# Designing an antibody Fv against a GIY-YIG domain-containing protein

The target, a GIY-YIG domain-containing protein from Alphaproteobacteria: MPIIGNKLAFTRKNIDNAPDEPGVYALYVGGHLIYYGQSKTSIRRDLRDHLAGGMGECTAIATIYDRELALKPPTRQRDLLDEYKRAYGVLPHCNAEALNK

The starting heavy and light chains, each numbered sequentially: VH: EVQLQESGPSLVKPSQTLSLTCSVTGDSKSIGFWSWIRKFPGNKLEYMGYIIDSSFALYHPSLKSRISITRDTSKNQHYLQLSSVTTEDTATYYCANLSEKYWGEGTLVTVSA VL: DIVLTQSPATLSVTPGDSVSLSCRASQSVDDRLHWYQQKSHESPRLLIKYASRLESGIPSRFSGSGSGTDFTLSINSVETEDFGMYFCQQRFSDPWTFGGGTKLEIK

Predicted starting complex, target first:
Amino acid sequence: MPIIGNKLAFTRKNIDNAPDEPGVYALYVGGHLIYYGQSKTSIRRDLRDHLAGGMGECTAIATIYDRELALKPPTRQRDLLDEYKRAYGVLPHCNAEALNK
Amino acid sequence: EVQLQESGPSLVKPSQTLSLTCSVTGDSKSIGFWSWIRKFPGNKLEYMGYIIDSSFALYHPSLKSRISITRDTSKNQHYLQLSSVTTEDTATYYCANLSEKYWGEGTLVTVSA
Amino acid sequence: DIVLTQSPATLSVTPGDSVSLSCRASQSVDDRLHWYQQKSHESPRLLIKYASRLESGIPSRFSGSGSGTDFTLSINSVETEDFGMYFCQQRFSDPWTFGGGTKLEIK
Repeated sequence: MPIIGNKLAFTRKNIDNAPDEPGVYALYVGGHLIYYGQSKTSIRRDLRDHLAGGMGECTAIATIYDRELALKPPTRQRDLLDEYKRAYGVLPHCNAEALNK
Repeated sequence: EVQLQESGPSLVKPSQTLSLTCSVTGDSKSIGFWSWIRKFPGNKLEYMGYIIDSSFALYHPSLKSRISITRDTSKNQHYLQLSSVTTEDTATYYCANLSEKYWGEGTLVTVSA
Repeated sequence: DIVLTQSPATLSVTPGDSVSLSCRASQSVDDRLHWYQQKSHESPRLLIKYASRLESGIPSRFSGSGSGTDFTLSINSVETEDFGMYFCQQRFSDPWTFGGGTKLEIK
């Protein structure tokens, strides 16, 4: 099951209001999903790091994000990635790029 | 080390389609987004658009009716097509990765009758 | 489109001087502002990303500051290799746009 939530513009203002809680998040360029991420501690901190380019340039170009609180963020991320790969035959672009590092 | 190289005609007639190829060599697996930028006479830079994967492209709105950016991942090449060119499309065309850490050398394309 | 206005258009200095180059955006771009150097007959080179973050391999005499609409690129003690064009670029809103450039030249 994909993340079900309100997609938000990937801006400092919106991210400053993101949950300071564990969970998962999705990053998009326009309507195209480029990355599923997870945080064991804070979605807000991870989103800020992506926005600043601290997790690489691939995700820094995102224009839209979505997020979901999760009790087991790594497990939820893996399920999201597995579902995406079943549907499209590949990982989201920035997840695939991260594995090649 | 990643290297990018533009290729294509240096002279194009008005109303024709400008077609350029960017060939990427070196370790490009960690670089996933590819773009075209042009520099007009007078040092004005314009970001033309980019492609993610082989199928998702975004374009400058002023070019949207005339531009196509495509990619062949098996050849590690991406392509620019700009239709219905005029003399105002005369510029040096660069390909780059999206972070713009790696740029091609650029190729001057003149649009002239 | 977000317009980036760079000033001055030309800056004439002697090696060893410290200088500041201005980029002003027509609306807020948060910190999504990047700086490039382009020397004659070369491709642009990324210097500063996200307003203040020095790209790897760039000398520490370069620094960036600002957020929102007003941004500054600073060069502490200009060296002869620094002369050329400097451009700012925003990646906050489509289309991504460049400033008109500042030419840094020897006095």

All structures and binding changes here come from computation on predicted interfaces, not from measurement.

1. The variant with L to R at heavy position 98, in CDR-H3, is predicted to bind worse than the starting design. The leucine packs against target I61. Arginine gives this up for a salt bridge with target E97, and heavy F33 loses contact with target C58. The new charge pair apparently does not repay the lost nonpolar packing, so leucine stays.

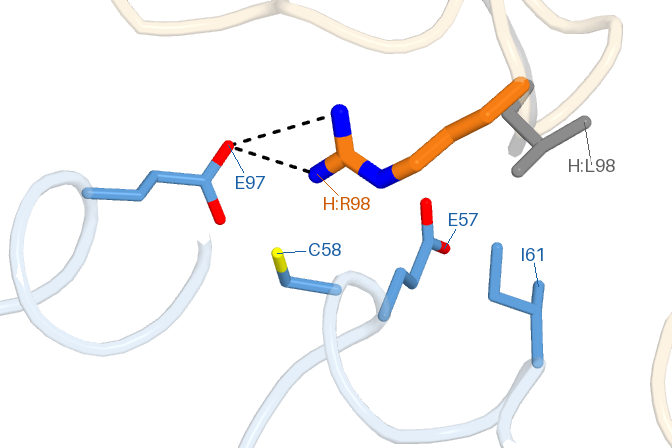
L to R at heavy 98 near target E57, C58, I61 and E97, with the old side chain gray, the new one orange and target residues blue. The close-ups each come from a single predicted structure, whose polar contacts are dashed; the text goes by what most predictions agree on, which may be fewer bonds.

2. Changing R to K at light position 32, in CDR-L1, is predicted to be unfavorable. The arginine lies against target L51 and hydrogen-bonds to the backbone of target L51 and A60. With lysine, no reliable pose emerges. Charge alone seems insufficient, perhaps because arginine's broad guanidinium group can bridge backbone carbonyls that lysine's amine cannot. Arginine is kept.

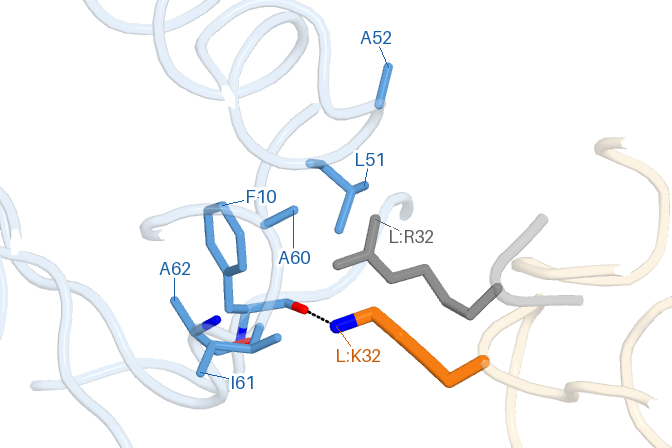
R to K at light 32, with target F10, L51, A52, A60, I61 and A62.

3. With F to L at heavy position 33, in CDR-H1, the predicted association seems to hold. Phenylalanine touches target C58, I61, H93 and C94, whereas leucine reaches only I61 and H93. The cysteine contacts therefore appear to add little. With no gain, the starting design remains the best so far.

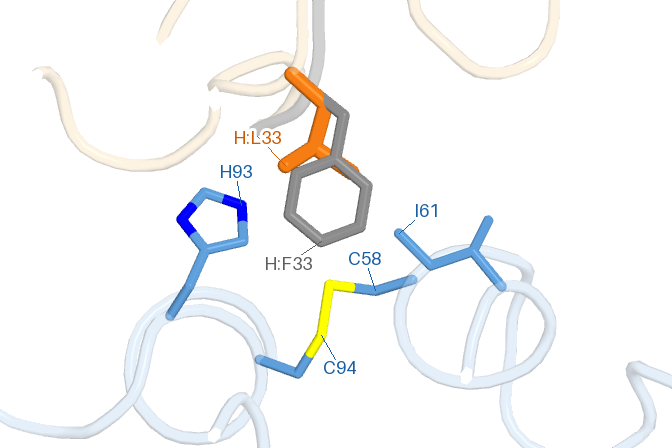
F to L at heavy 33, with target C58, I61, H93 and C94.

4. If the binder takes on G to R at heavy position 32, in CDR-H1, its predicted engagement is severely impaired. The glycine hydrogen-bonds through its backbone to target H93, and the arginine variant cannot be placed with confidence. Such a close approach may leave no room for a long side chain, or the loop may need glycine's flexibility. Glycine stays.

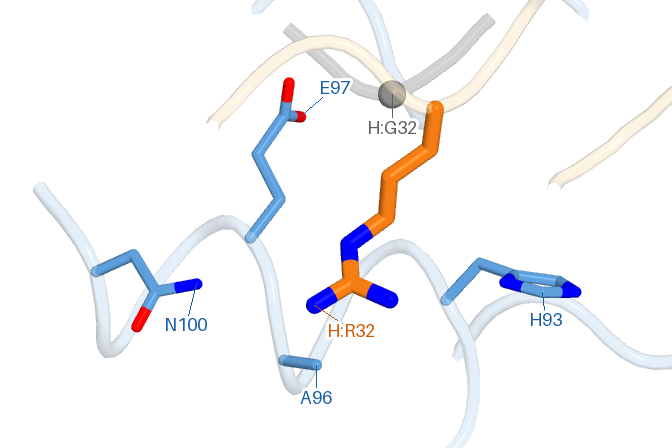
G to R at heavy 32, with target H93, A96, E97 and N100.

5. For F to I at heavy position 33, the prediction is little change in binding. Of phenylalanine's partners, isoleucine retains only target H93, losing even I61. Together with the leucine variant, this suggests that the position accepts smaller hydrophobic side chains and does not need a ring. The change is not carried forward.

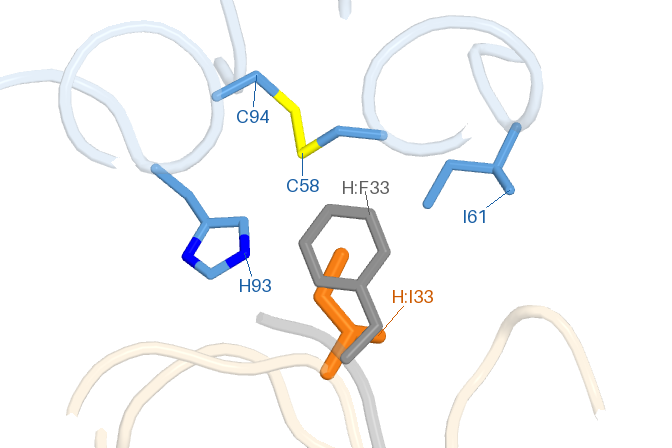
F to I at heavy 33, with target C58, I61, H93 and C94.

6. The variant with P to A at light position 95, in CDR-L3, is predicted to bind far more tightly than the best design so far. Neither residue has a steady contact with the target. However, neighboring light D94 now hydrogen-bonds to the backbone of target G30 and both hydrogen-bonds to and packs against target T63, while heavy Y50 leaves target V29. Removing proline's ring plausibly frees the loop to present the aspartate. This becomes the best design so far, and light A95 is carried forward.

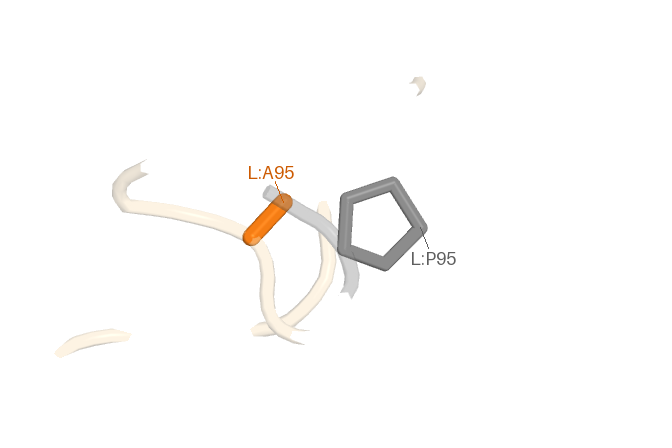
P to A at light 95, with no target residue near enough to draw.

7. The variant with W to L at light position 96, in CDR-L3, is expected to bind worse. Tryptophan rests against target I61, but leucine makes no lasting contact, presumably because it lacks the reach. Elsewhere, heavy F33 picks up target C94, heavy I52 picks up target H32, and light R32 shifts a backbone hydrogen bond from target L51 to A62. These adjustments do not appear to compensate, and tryptophan stays.

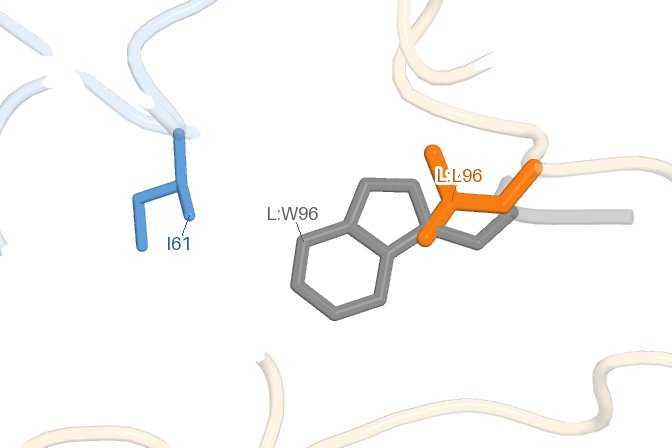
W to L at light 96, with target I61.

8. Changing I to D at heavy position 52, in CDR-H2, is predicted to be strongly unfavorable. Isoleucine packs against target H93, and with aspartate the modelled pose becomes uncertain. A likely explanation is that a short, charged side chain loses nonpolar packing and is costly to remove from water. The change is dropped.

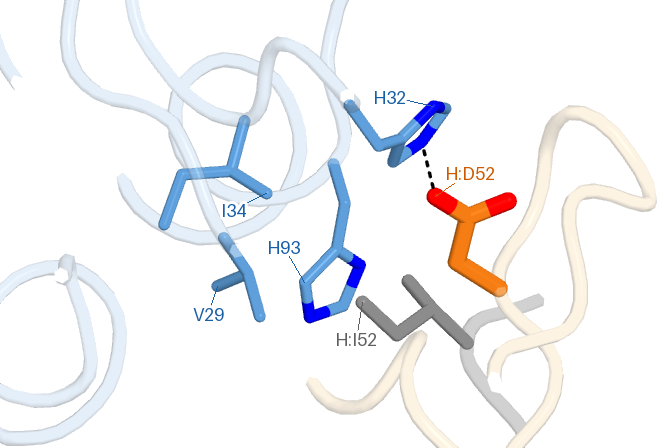
I to D at heavy 52, with target V29, H32, I34 and H93.

9. With R to W at light position 32, the predicted association deteriorates sharply. In the best design so far, arginine packs against target L51 and A60 and hydrogen-bonds to their backbone. Tryptophan yields no dependable pose. Since neither lysine's charge nor tryptophan's flat bulk substitutes, the site seems to need arginine's particular reach and hydrogen-bonding geometry. Arginine stays.

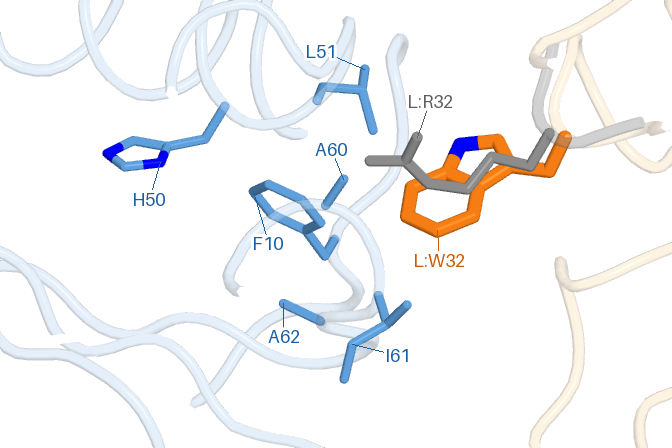
R to W at light 32, with the variant laid onto the earlier design's pose beside target F10, H50, L51, A60, I61 and A62.

10. If the binder takes on K to L at heavy position 29, in CDR-H1, its predicted engagement is preserved. Lysine only grazes target N100, and leucine has no steady partner. Heavy I31 gains packing with target E97, the heavy I52 backbone bonds to target H93, and heavy D53 bonds to target H32, while light R32 loses its hydrogen bond to target L51. Contacts can evidently shuffle without a net benefit, and the change is not kept.

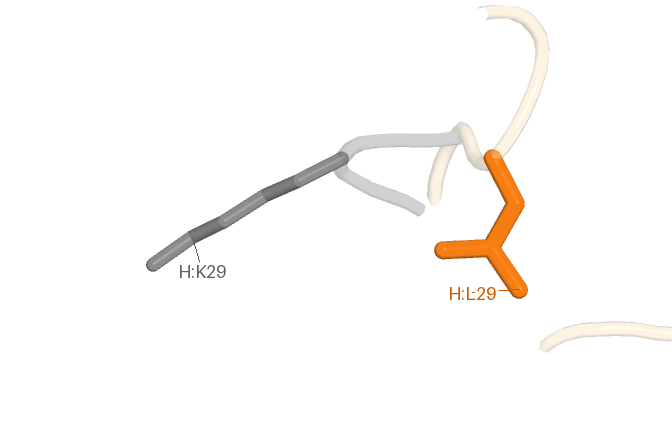
K to L at heavy 29, with the old binder laid onto the new pose and no target residue near enough to draw.

11. For F to L at heavy position 56, in CDR-H2, the prediction is much worse binding. Phenylalanine covers target G30 and H32, whereas leucine reaches only H32. The target's glycine leaves its backbone exposed, and a flat ring probably fits that surface better than a branched side chain. The same change is tolerated at heavy 33, so the value of a ring depends on its surroundings. Phenylalanine stays.

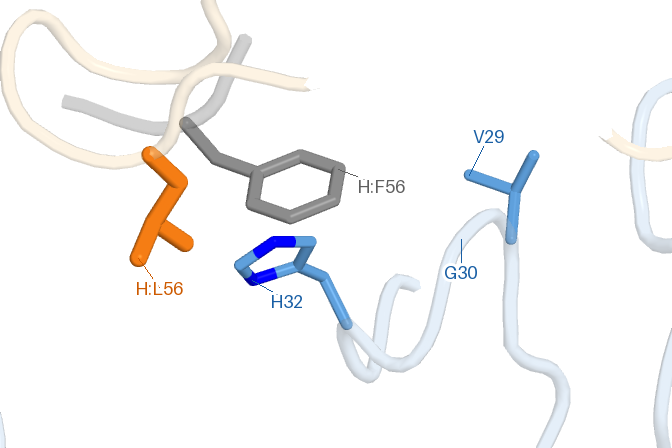
F to L at heavy 56, with target V29, G30 and H32.

12. The variant with D to G at light position 94, in CDR-L3, is predicted to bind far more loosely than the best design so far. Glycine loses the aspartate's hydrogen bonds to target G30 and T63 and its packing on T63, and heavy F56 also leaves G30. New contacts from heavy Y50 to target V29, and from heavy I52 and D53 to target H32, do not make up for this. The result supports the inference that light A95 helps by positioning D94, which is kept.

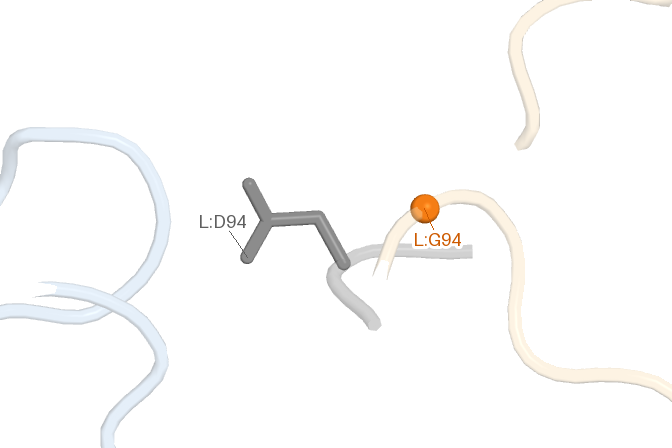
D to G at light 94, with the old binder laid onto the new pose and no target residue near enough to draw.

13. The variant with D to G at heavy position 53, in CDR-H2, is expected to bind about equally well. Aspartate hydrogen-bonds to and packs against target H93, which glycine merely brushes. Unlike light D94, this aspartate seems dispensable, perhaps because its hydrogen bond is worth little more than one to water. The best design so far is unchanged.

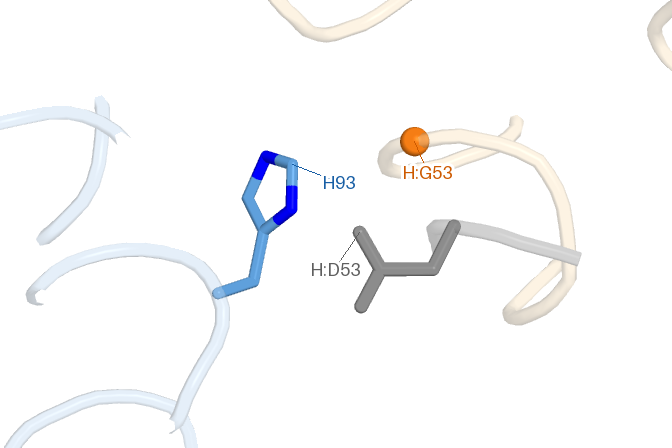
D to G at heavy 53, with target H93.

14. Changing I to L at heavy position 52 is predicted to be favorable. Both residues pack against target H93. Elsewhere, heavy L98 gains contact with target E57 and heavy D53 loses its hydrogen bond to H93. These contacts do not clearly explain the gain. Given the aspartate result, the site seems to prefer a nonpolar side chain, and leucine's branching may fit better. Heavy L52 joins light A95 in the best design so far.

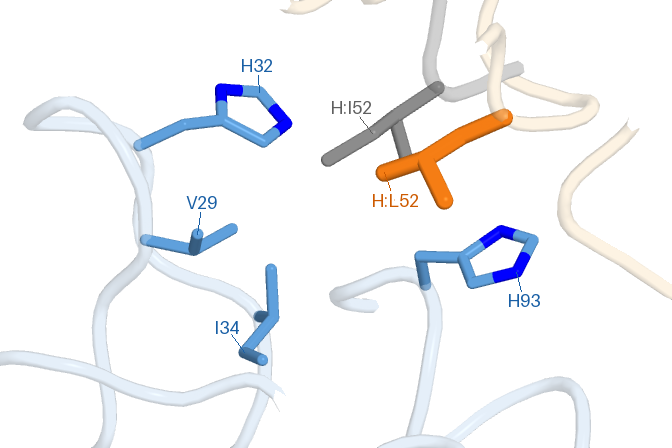
I to L at heavy 52, with target V29, H32, I34 and H93.

15. With S to P at heavy position 99, in CDR-H3, the predicted association improves. Both residues only skim target E57. Heavy I31 now packs against E57, while heavy L98 leaves target E57 and I61. The contacts offer no clear explanation, although proline may steady a useful loop shape. The change is kept.

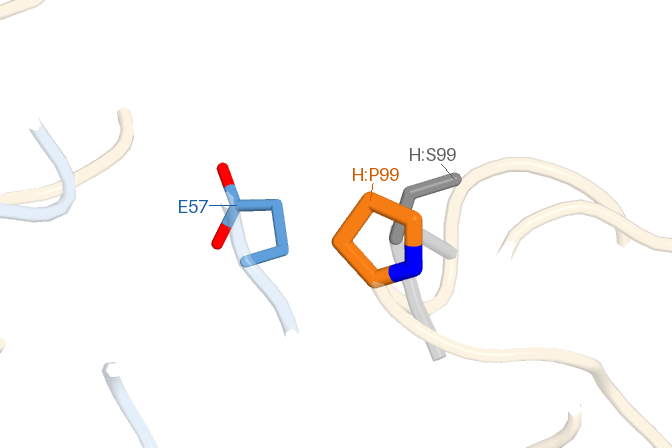
S to P at heavy 99, with target E57.

The best design overall combines P to A at light 95, I to L at heavy 52 and S to P at heavy 99. Its modelled interface is confident, and it is predicted to bind far better than the starting design.

Its sequence: VH: EVQLQESGPSLVKPSQTLSLTCSVTGDSKSIGFWSWIRKFPGNKLEYMGYILDSSFALYHPSLKSRISITRDTSKNQHYLQLSSVTTEDTATYYCANLPEKYWGEGTLVTVSA VL: DIVLTQSPATLSVTPGDSVSLSCRASQSVDDRLHWYQQKSHESPRLLIKYASRLESGIPSRFSGSGSGTDFTLSINSVETEDFGMYFCQQRFSDAWTFGGGTKLEIK

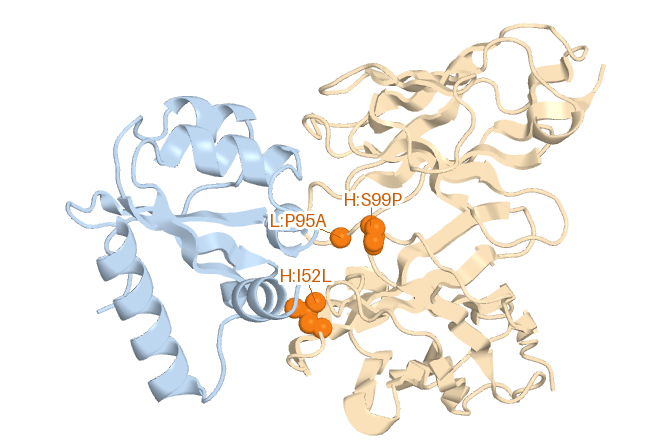
The whole final complex, with the target pale blue, the binder pale orange and the side chains that differ from the start as orange spheres.

For this target, the predictions favor arginine at light 32, bonding to the target backbone around A60 and A62, and aspartate at light 94, meeting target G30 and T63. They favor large rings at heavy 56, over target V29, G30 and H32, and at light 96, against target I61. Leucine is the best residue tried at heavy 52, against target H93. Loop shape also seems to matter, with glycine favored at heavy 32, alanine at light 95 and proline at heavy 99.

Heavy 29, 33 and 53 tolerate the changes tried. Other modelled contacts remain untested, including light D30 with target R12, light Y50 and R53 with target A52, and the salt bridge from light K49 to target E57. The predictions argue against arginine at heavy 32 or 98, aspartate at heavy 52, lysine or tryptophan at light 32, glycine at light 94, and shrinking heavy F56 or light W96 to leucine.